The starting design was a nanobody seated on a YciI family protein from Streptomycetaceae, with all three of its CDR loops touching the target.

Target sequence: MVPYMVLMYADPAATEAMTAEERAEVFRGNDRLHEDLAGTGEMLNGAGLPLPRDATAIRLRRDGTTTADGPLTGATEQLTASYLVDCATPERALEIAGRV

Starting nanobody: QVQLQESGGGLVQPGGSLRLSCAASGSVSGINVMGWYRQAPGKQRELVAAIARSGSTEYADSVKGRFTISRDNAKNTVYLQMNSLKPEDTAVYYCTAEEFPFFYQYWGQGTQVTVSS

Predicted complex (target, then binder):
Amino acid sequence: MVPYMVLMYADPAATEAMTAEERAEVFRGNDRLHEDLAGTGEMLNGAGLPLPRDATAIRLRRDGTTTADGPLTGATEQLTASYLVDCATPERALEIAGRV
Amino acid sequence: QVQLQESGGGLVQPGGSLRLSCAASGSVSGINVMGWYRQAPGKQRELVAAIARSGSTEYADSVKGRFTISRDNAKNTVYLQMNSLKPEDTAVYYCTAEEFPFFYQYWGQGTQVTVSS
């Protein structure tokens, strides 16, 4: 068994544009995944992150440290959640990642 | 973990009004969408209204013009003003809170709304 970290990224604007019915479908899929991983004991941890606007970026440079509000990058897709899973094979970890 | 505390349900006559409140506590910094669903006996749970942190709203067709959702982002509290209530609005109303984008959806215990003469 080897731990894997699965990092989830999403576009906040595209997410906001989804209807409640579309979001409900995604939540149903995620609920099944969470139940399956709990049943197999593969789920070590999982966390949803605060909204990207609430992030703090800290950069260490030779001439000092800077701190800025907001996400680390200006990229369209932003880090939103992480899973830590304990899997027997890399193929299983990729299968789990594909379901998220 | 997020805990949801609902209040404001009850018995009201047709044409009357009620205001539901739901406060979220705990690890609330990741909550984006809050709202209400309802479930009448023998029916599936259905959306009533939802509101994002941005203020963007979504309503079921059956309640448009009669119900208004609002929120106080500083208090992590969502409100549902229900006007012109009809007997078909009778249901258990559940508050929800959704982690961005779809990590967990949390549900309240439900509050009964009964519209009856």
């Amino acid at each position: 068994m080897v731990p894997y970290m699965v990092l989830m990224y999403a576009d906040p604007a595209a997410t906001e544009a989804m209807t409640a019915e579309e979001r409900a479908e995604v939540f149903r899929g995620n609920d099944r995944l969470h139940e399956d991983l709990a049943g197999t004991g593969e789920m070590l941890n999982g966390a949803g992150l605060p909204l990207p606007r609430d992030a703090t970026a800290i950069r260490l440079r030779r001439d000092g440290t800077t701190t800025a509000d907001g996400p680390l990058t200006g990229a369209t897709e932003q880090l939103t959640a992480s899973y830590l899973v304990d899997c027997a094979t890399p193929e299983r970890a990729l299968e789990i990642a594909g379901r998220v | 973990q997020v805990q949801l505390q609902e209040s404001g349900g009850g018995l009201v006559q047709p044409g009357g009004s009620l205001r539901l409140s739901c406060a979220a506590s705990g690890s609330v910094s990741g909550i984006n969408v809050m709202g209400w669903y309802r479930q009448a006996p023998g029916k599936q749970r259905e959306l009533v209204a939802a509101i994002a942190r941005s203020g963007s709203t979504e309503y079921a067709d059956s309640v448009k013009g009669r119900f208004t959702i609002s929120r106080d982002n500083a208090k992590n509290t969502v409100y549902l003003q229900m006007n012109s209530l009809k007997p078909e609005d009778t249901a258990v109303y559940y508050c929800t809170a959704e982690e961005f984008p779809f990590f967990y959806q949390y549900w309240g215990q439900g509050t009964q709304v009964t519209v009856s003469s």

Residues are numbered sequentially along each chain, not by an antibody scheme. In CDR3, Phe100 and Phe102 lay mainly against the target's helices and Phe103 against its strands. Binder Glu58 and Glu98 both formed salt bridges with target Arg23, while CDR1 reached target Arg23, Pro50 and Leu51. All structures and binding outcomes described here were computed by prediction, not measured. Each step made one mutation in the template, the best design up to that point.

The first step changed phenylalanine 102 to asparagine in CDR3 and was predicted to impair binding. The ring had rested among target Thr15, Met18, Arg23, Val26 and Phe27, with its backbone hydrogen-bonded to Asn30. The variant could not be placed reliably, but a small polar amide probably filled this largely nonpolar pocket poorly.

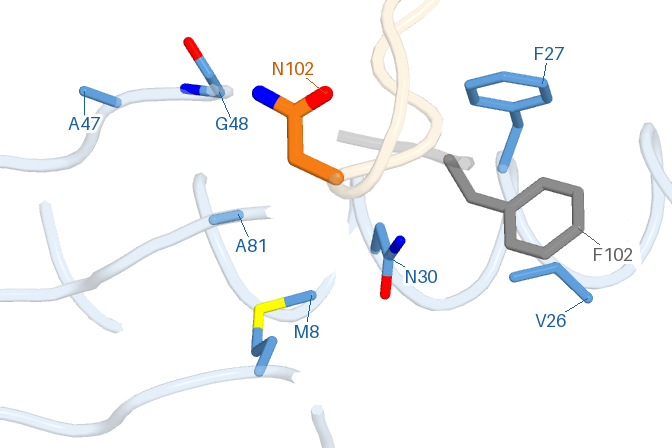
Phenylalanine 102 (gray) to asparagine (orange), overlaid on the earlier pose, with target residues including Val26, Phe27 and Asn30 in blue. The close-ups each come from a single predicted structure, whose polar contacts are dashed; the description keeps to bonds found in a majority of the models.

Mutating serine 54 to aspartate in CDR2 underperformed in silico. The serine had hydrogen-bonded to target Glu16. No dependable pose emerged, though a carboxylate here would plausibly have repelled that glutamate.

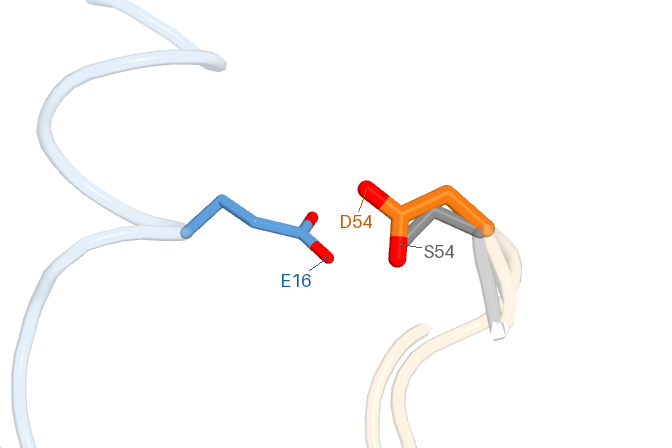
Serine 54 to aspartate, overlaid on the earlier pose beside target Glu16.

Changing alanine 52 to phenylalanine in CDR2 left predicted binding about the same. The ring lay against target Glu16, which alanine had only grazed. Binder Ser56 gained a hydrogen bond to Glu16, but binder Val33 lost contact with target Arg23, perhaps an even trade. The mutation was not kept.

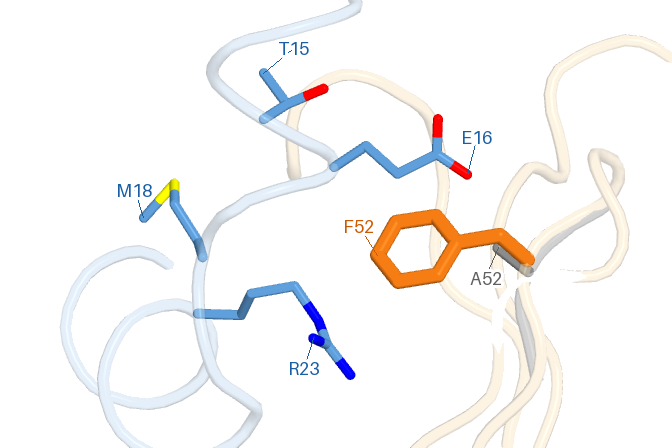
Alanine 52 to phenylalanine, with target Thr15, Glu16, Met18 and Arg23.

Alanine 52 to arginine came out ahead in the prediction and became the template. The arginine formed a salt bridge with target Glu16 and hydrogen bonds to the backbone of Glu16 and Met18. These polar contacts, beyond the means of a phenylalanine side chain, apparently outweighed the nearby positive charge of target Arg23.

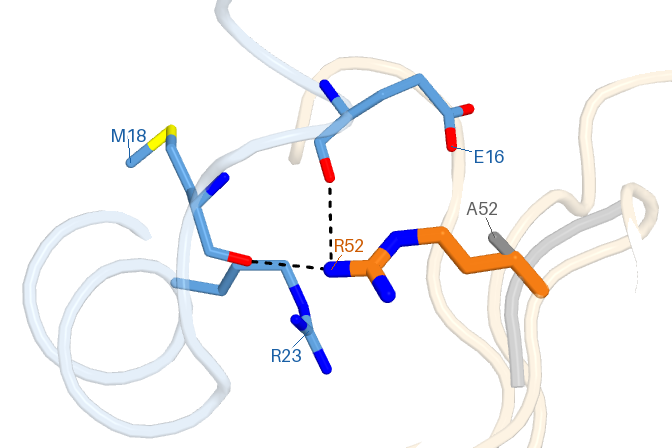
Alanine 52 to arginine, with target Glu16, Met18 and Arg23.

With glutamate 58 changed to threonine in CDR2, the nanobody was predicted to bind far more weakly. The glutamate had touched target Thr19 and Ala20, hydrogen-bonded to the Ala20 backbone and paired with Arg23. The variant's placement was uncertain, but threonine lacks the reach and charge to do the same.

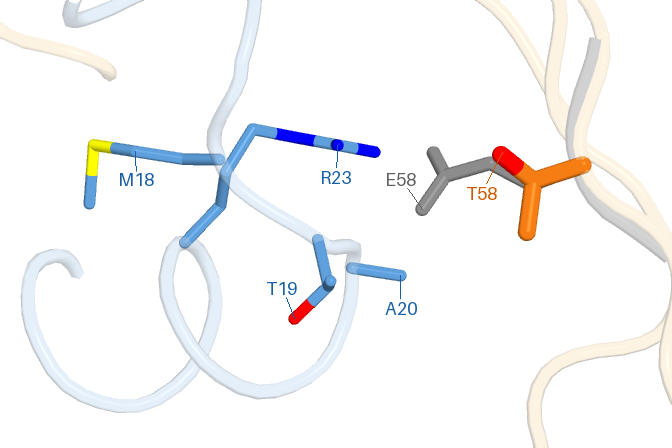
Glutamate 58 to threonine, overlaid on the earlier pose near target Thr19, Ala20 and Arg23.

Arginine 52 to glutamate came out far behind in the prediction. There was no trustworthy pose, but the reversal presumably removed the hydrogen-bond donors for the target backbone and set a negative charge against target Glu16.

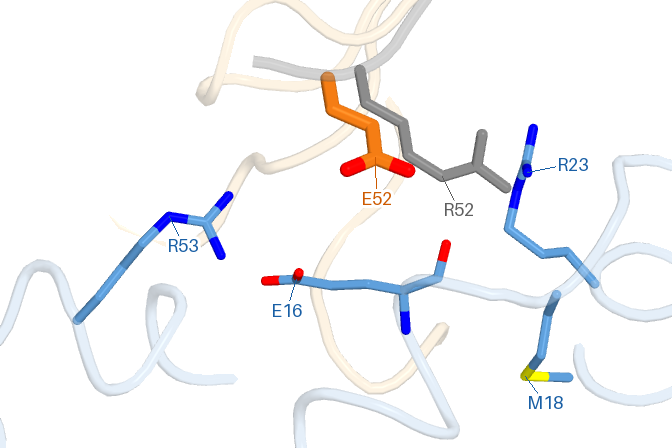
Arginine 52 to glutamate, near target Glu16, Met18 and Arg23.

In CDR3, mutating glutamine 105 to arginine made no clear difference in silico and was not retained. The arginine stayed on target Phe27 and also reached Ala24, while binder Pro101 gained contact with target Thr15. The new charge found no salt-bridge partner.

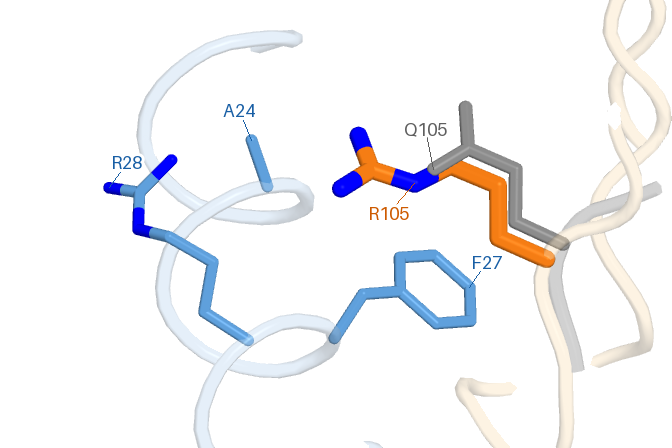
Glutamine 105 to arginine, with target Ala24, Phe27 and Arg28.

Changing the binder's arginine 53 to phenylalanine in CDR2 was predicted to impair binding. The arginine had leaned on target Leu51, seemingly a reasonable neighbor for a ring. With no reliable pose for the variant, the contacts did not explain the result.

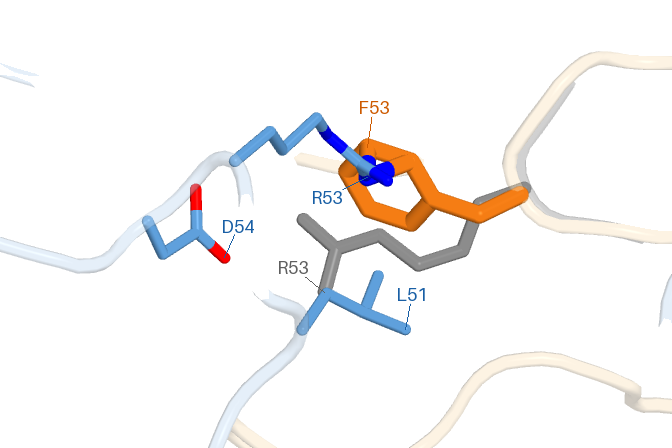
Binder arginine 53 to phenylalanine, with target Leu51, Arg53 and Asp54.

Serine 29 to aspartate in CDR1 came out level in the prediction, leaving the template unchanged. Contact with target Pro50 gave way to a faint brush with Leu51, suggesting that little depended on this position.

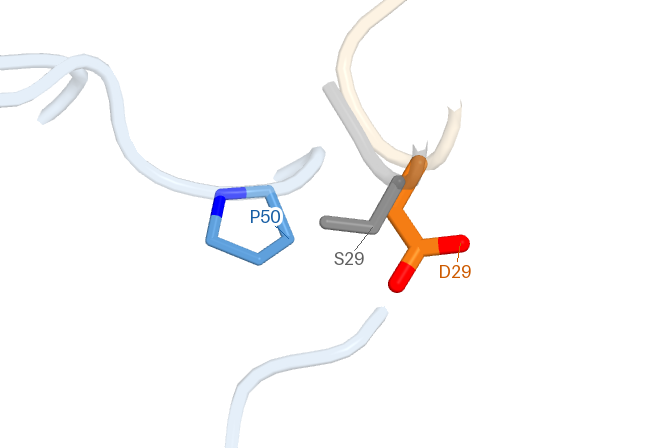
Serine 29 to aspartate, beside target Pro50.

Mutating glutamate 58 to tryptophan underperformed by a wide margin in silico. The variant had no well-defined pose. Since a small and a large neutral residue had both fared badly, the likely common cause was loss of the carboxylate that engaged target Arg23 and the Ala20 backbone.

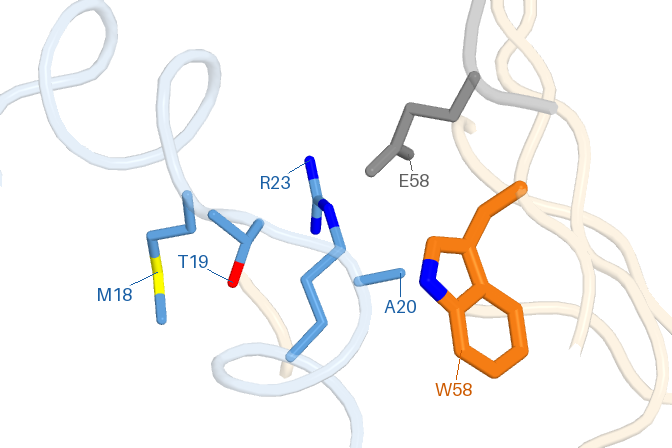
Glutamate 58 to tryptophan, with target Met18, Thr19, Ala20 and Arg23.

Changing tyrosine 104 to lysine in CDR3 was predicted to improve binding and was carried forward with Arg52. Tyrosine had touched target His34, whereas lysine lay against Phe27. Elsewhere, binder Arg53 gained a salt bridge to target Asp54, and binder Phe100 and Pro101 reached target Pro50 and Gly48, respectively. Binder Ser29 lost target Pro50, and binder Leu47 and Glu58 no longer pressed on target Ala20. The lysine formed no salt bridge itself, so the benefit may have come from this wider resettling.

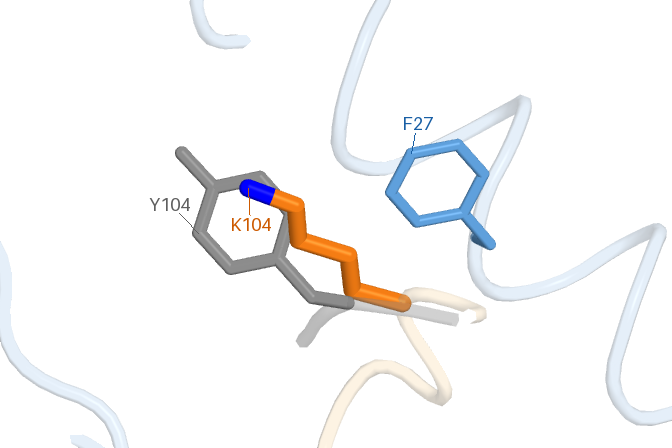
Tyrosine 104 to lysine near target Phe27, with the earlier binder overlaid on the new pose.

Mutating binder arginine 53 to lysine had no appreciable effect on predicted binding, and arginine was kept. Lysine preserved both the contact with target Leu51 and the salt bridge to Asp54, so either long, positive side chain seemed to serve.

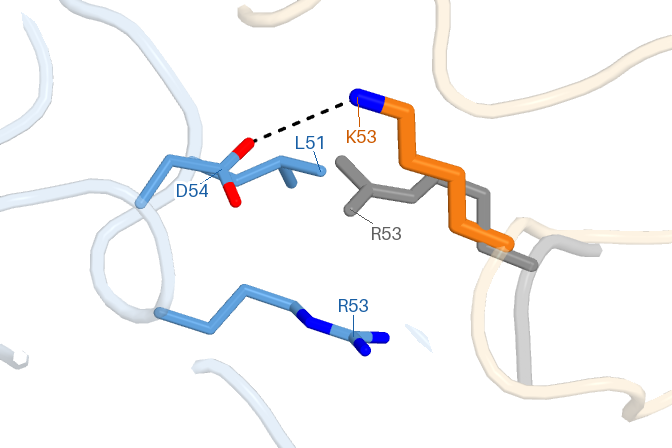
Binder arginine 53 to lysine, with target Leu51, Arg53 and Asp54.

Binder arginine 53 to tyrosine came out behind in the prediction. The ring rested on the target's own Arg53, giving up Leu51 and the salt bridge to Asp54. Together with the phenylalanine and lysine results, this suggested a preference for a flexible cation over an aromatic ring.

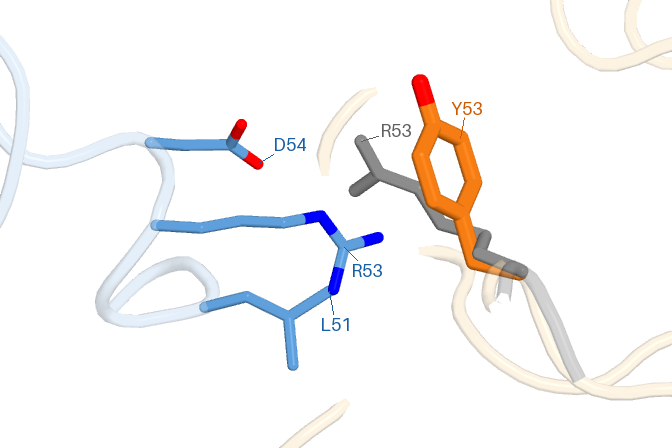
Binder arginine 53 to tyrosine, with target Leu51, Arg53 and Asp54.

With valine 33 changed to tyrosine in CDR1, the design was predicted to bind more weakly. Both residues touched target Arg23, but binder Arg52 lost its hydrogen bond to the target Met18 backbone, and binder Glu58 lost contact with target Thr19. Although binder Glu98 gained packing against Arg23, the larger ring may have crowded CDR2.

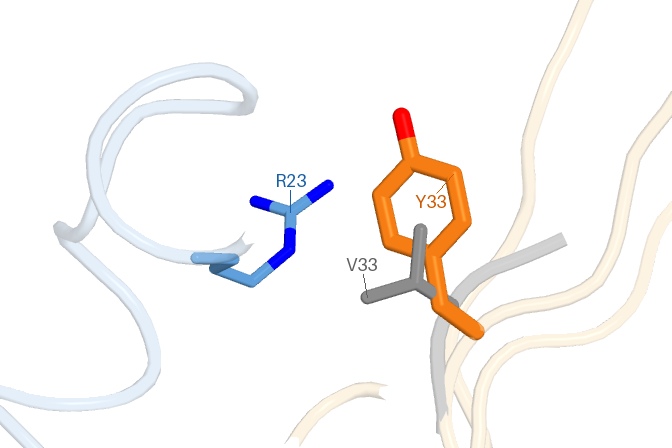
Valine 33 to tyrosine, beside target Arg23.

Proline 101 to serine in CDR3 outperformed the template in silico and was adopted. Serine kept the contacts with target Gly48 and Thr80 but not Met8. Binder Ser29 regained target Pro50, and binder Leu47 and Glu58 settled back onto target Ala20. Meanwhile binder Asn32, Phe100 and Phe102 lost target Leu51, Pro50 and Met8, respectively. This exchange offered no obvious explanation, though a backbone freed from the proline ring may have seated more comfortably.

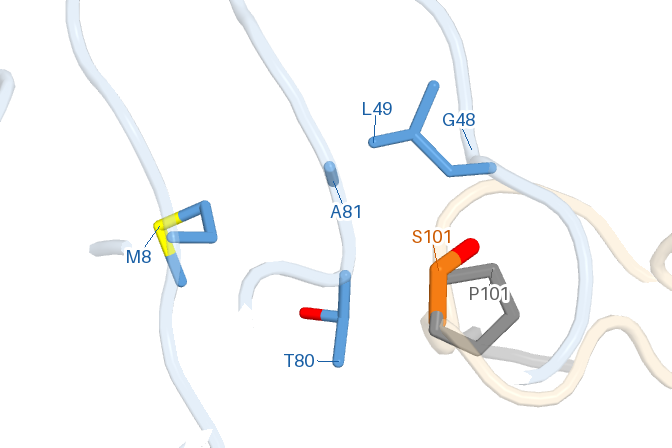
Proline 101 to serine, near target Met8, Gly48 and Thr80.

Changing phenylalanine 102 to tyrosine was predicted to impair binding and was not kept. The residue held the same contacts, yet binder Arg53 lost its salt bridge to target Asp54 and binder Ser56 its hydrogen bond to target Glu16. Accommodating a hydroxyl in the pocket may have shifted the binder, consistent with the poor showing of polar asparagine here.

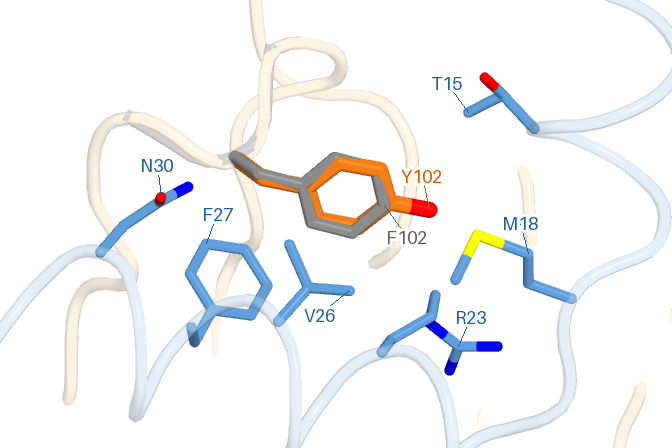
Phenylalanine 102 to tyrosine, among target Thr15, Met18, Arg23, Val26, Phe27 and Asn30.

The best design overall combined alanine 52 to arginine, tyrosine 104 to lysine and proline 101 to serine. It came out far ahead of the starting design in the prediction, with moderate confidence in its modelled interface.

Final nanobody: QVQLQESGGGLVQPGGSLRLSCAASGSVSGINVMGWYRQAPGKQRELVAAIRRSGSTEYADSVKGRFTISRDNAKNTVYLQMNSLKPEDTAVYYCTAEEFSFFKQYWGQGTQVTVSS

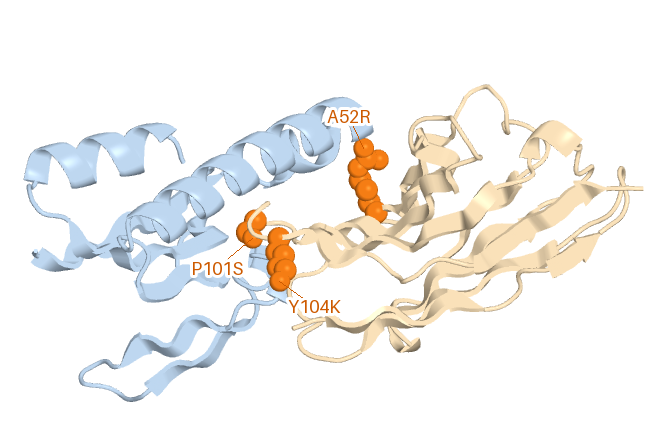
The whole final complex, with the target pale blue, the binder pale orange and side chains that differ from the start as orange spheres.

Against this target, the predictions favored an aromatic CDR3 supported by matched charges. Position 102 did best with phenylalanine in the pocket lined by target Met18, Val26 and Phe27. Binder Phe100 and Phe103 covered neighboring surfaces and Glu98 paired with target Arg23, although these three were never varied. Serine at 101 and lysine at 104 were preferred, possibly for how they let the interface settle.

In CDR2, the predictions favored glutamate at 58 for target Arg23 and the Ala20 backbone, arginine at 52 and serine at 54 around target Glu16, and arginine or lysine at 53 near target Asp54. They disfavored acidic residues at 52 or 54, neutral replacements at 58, aromatic rings at 53, tyrosine at 33 and polar groups at 102. The largest predicted penalties came from removing Glu58 or reversing the charge at 52.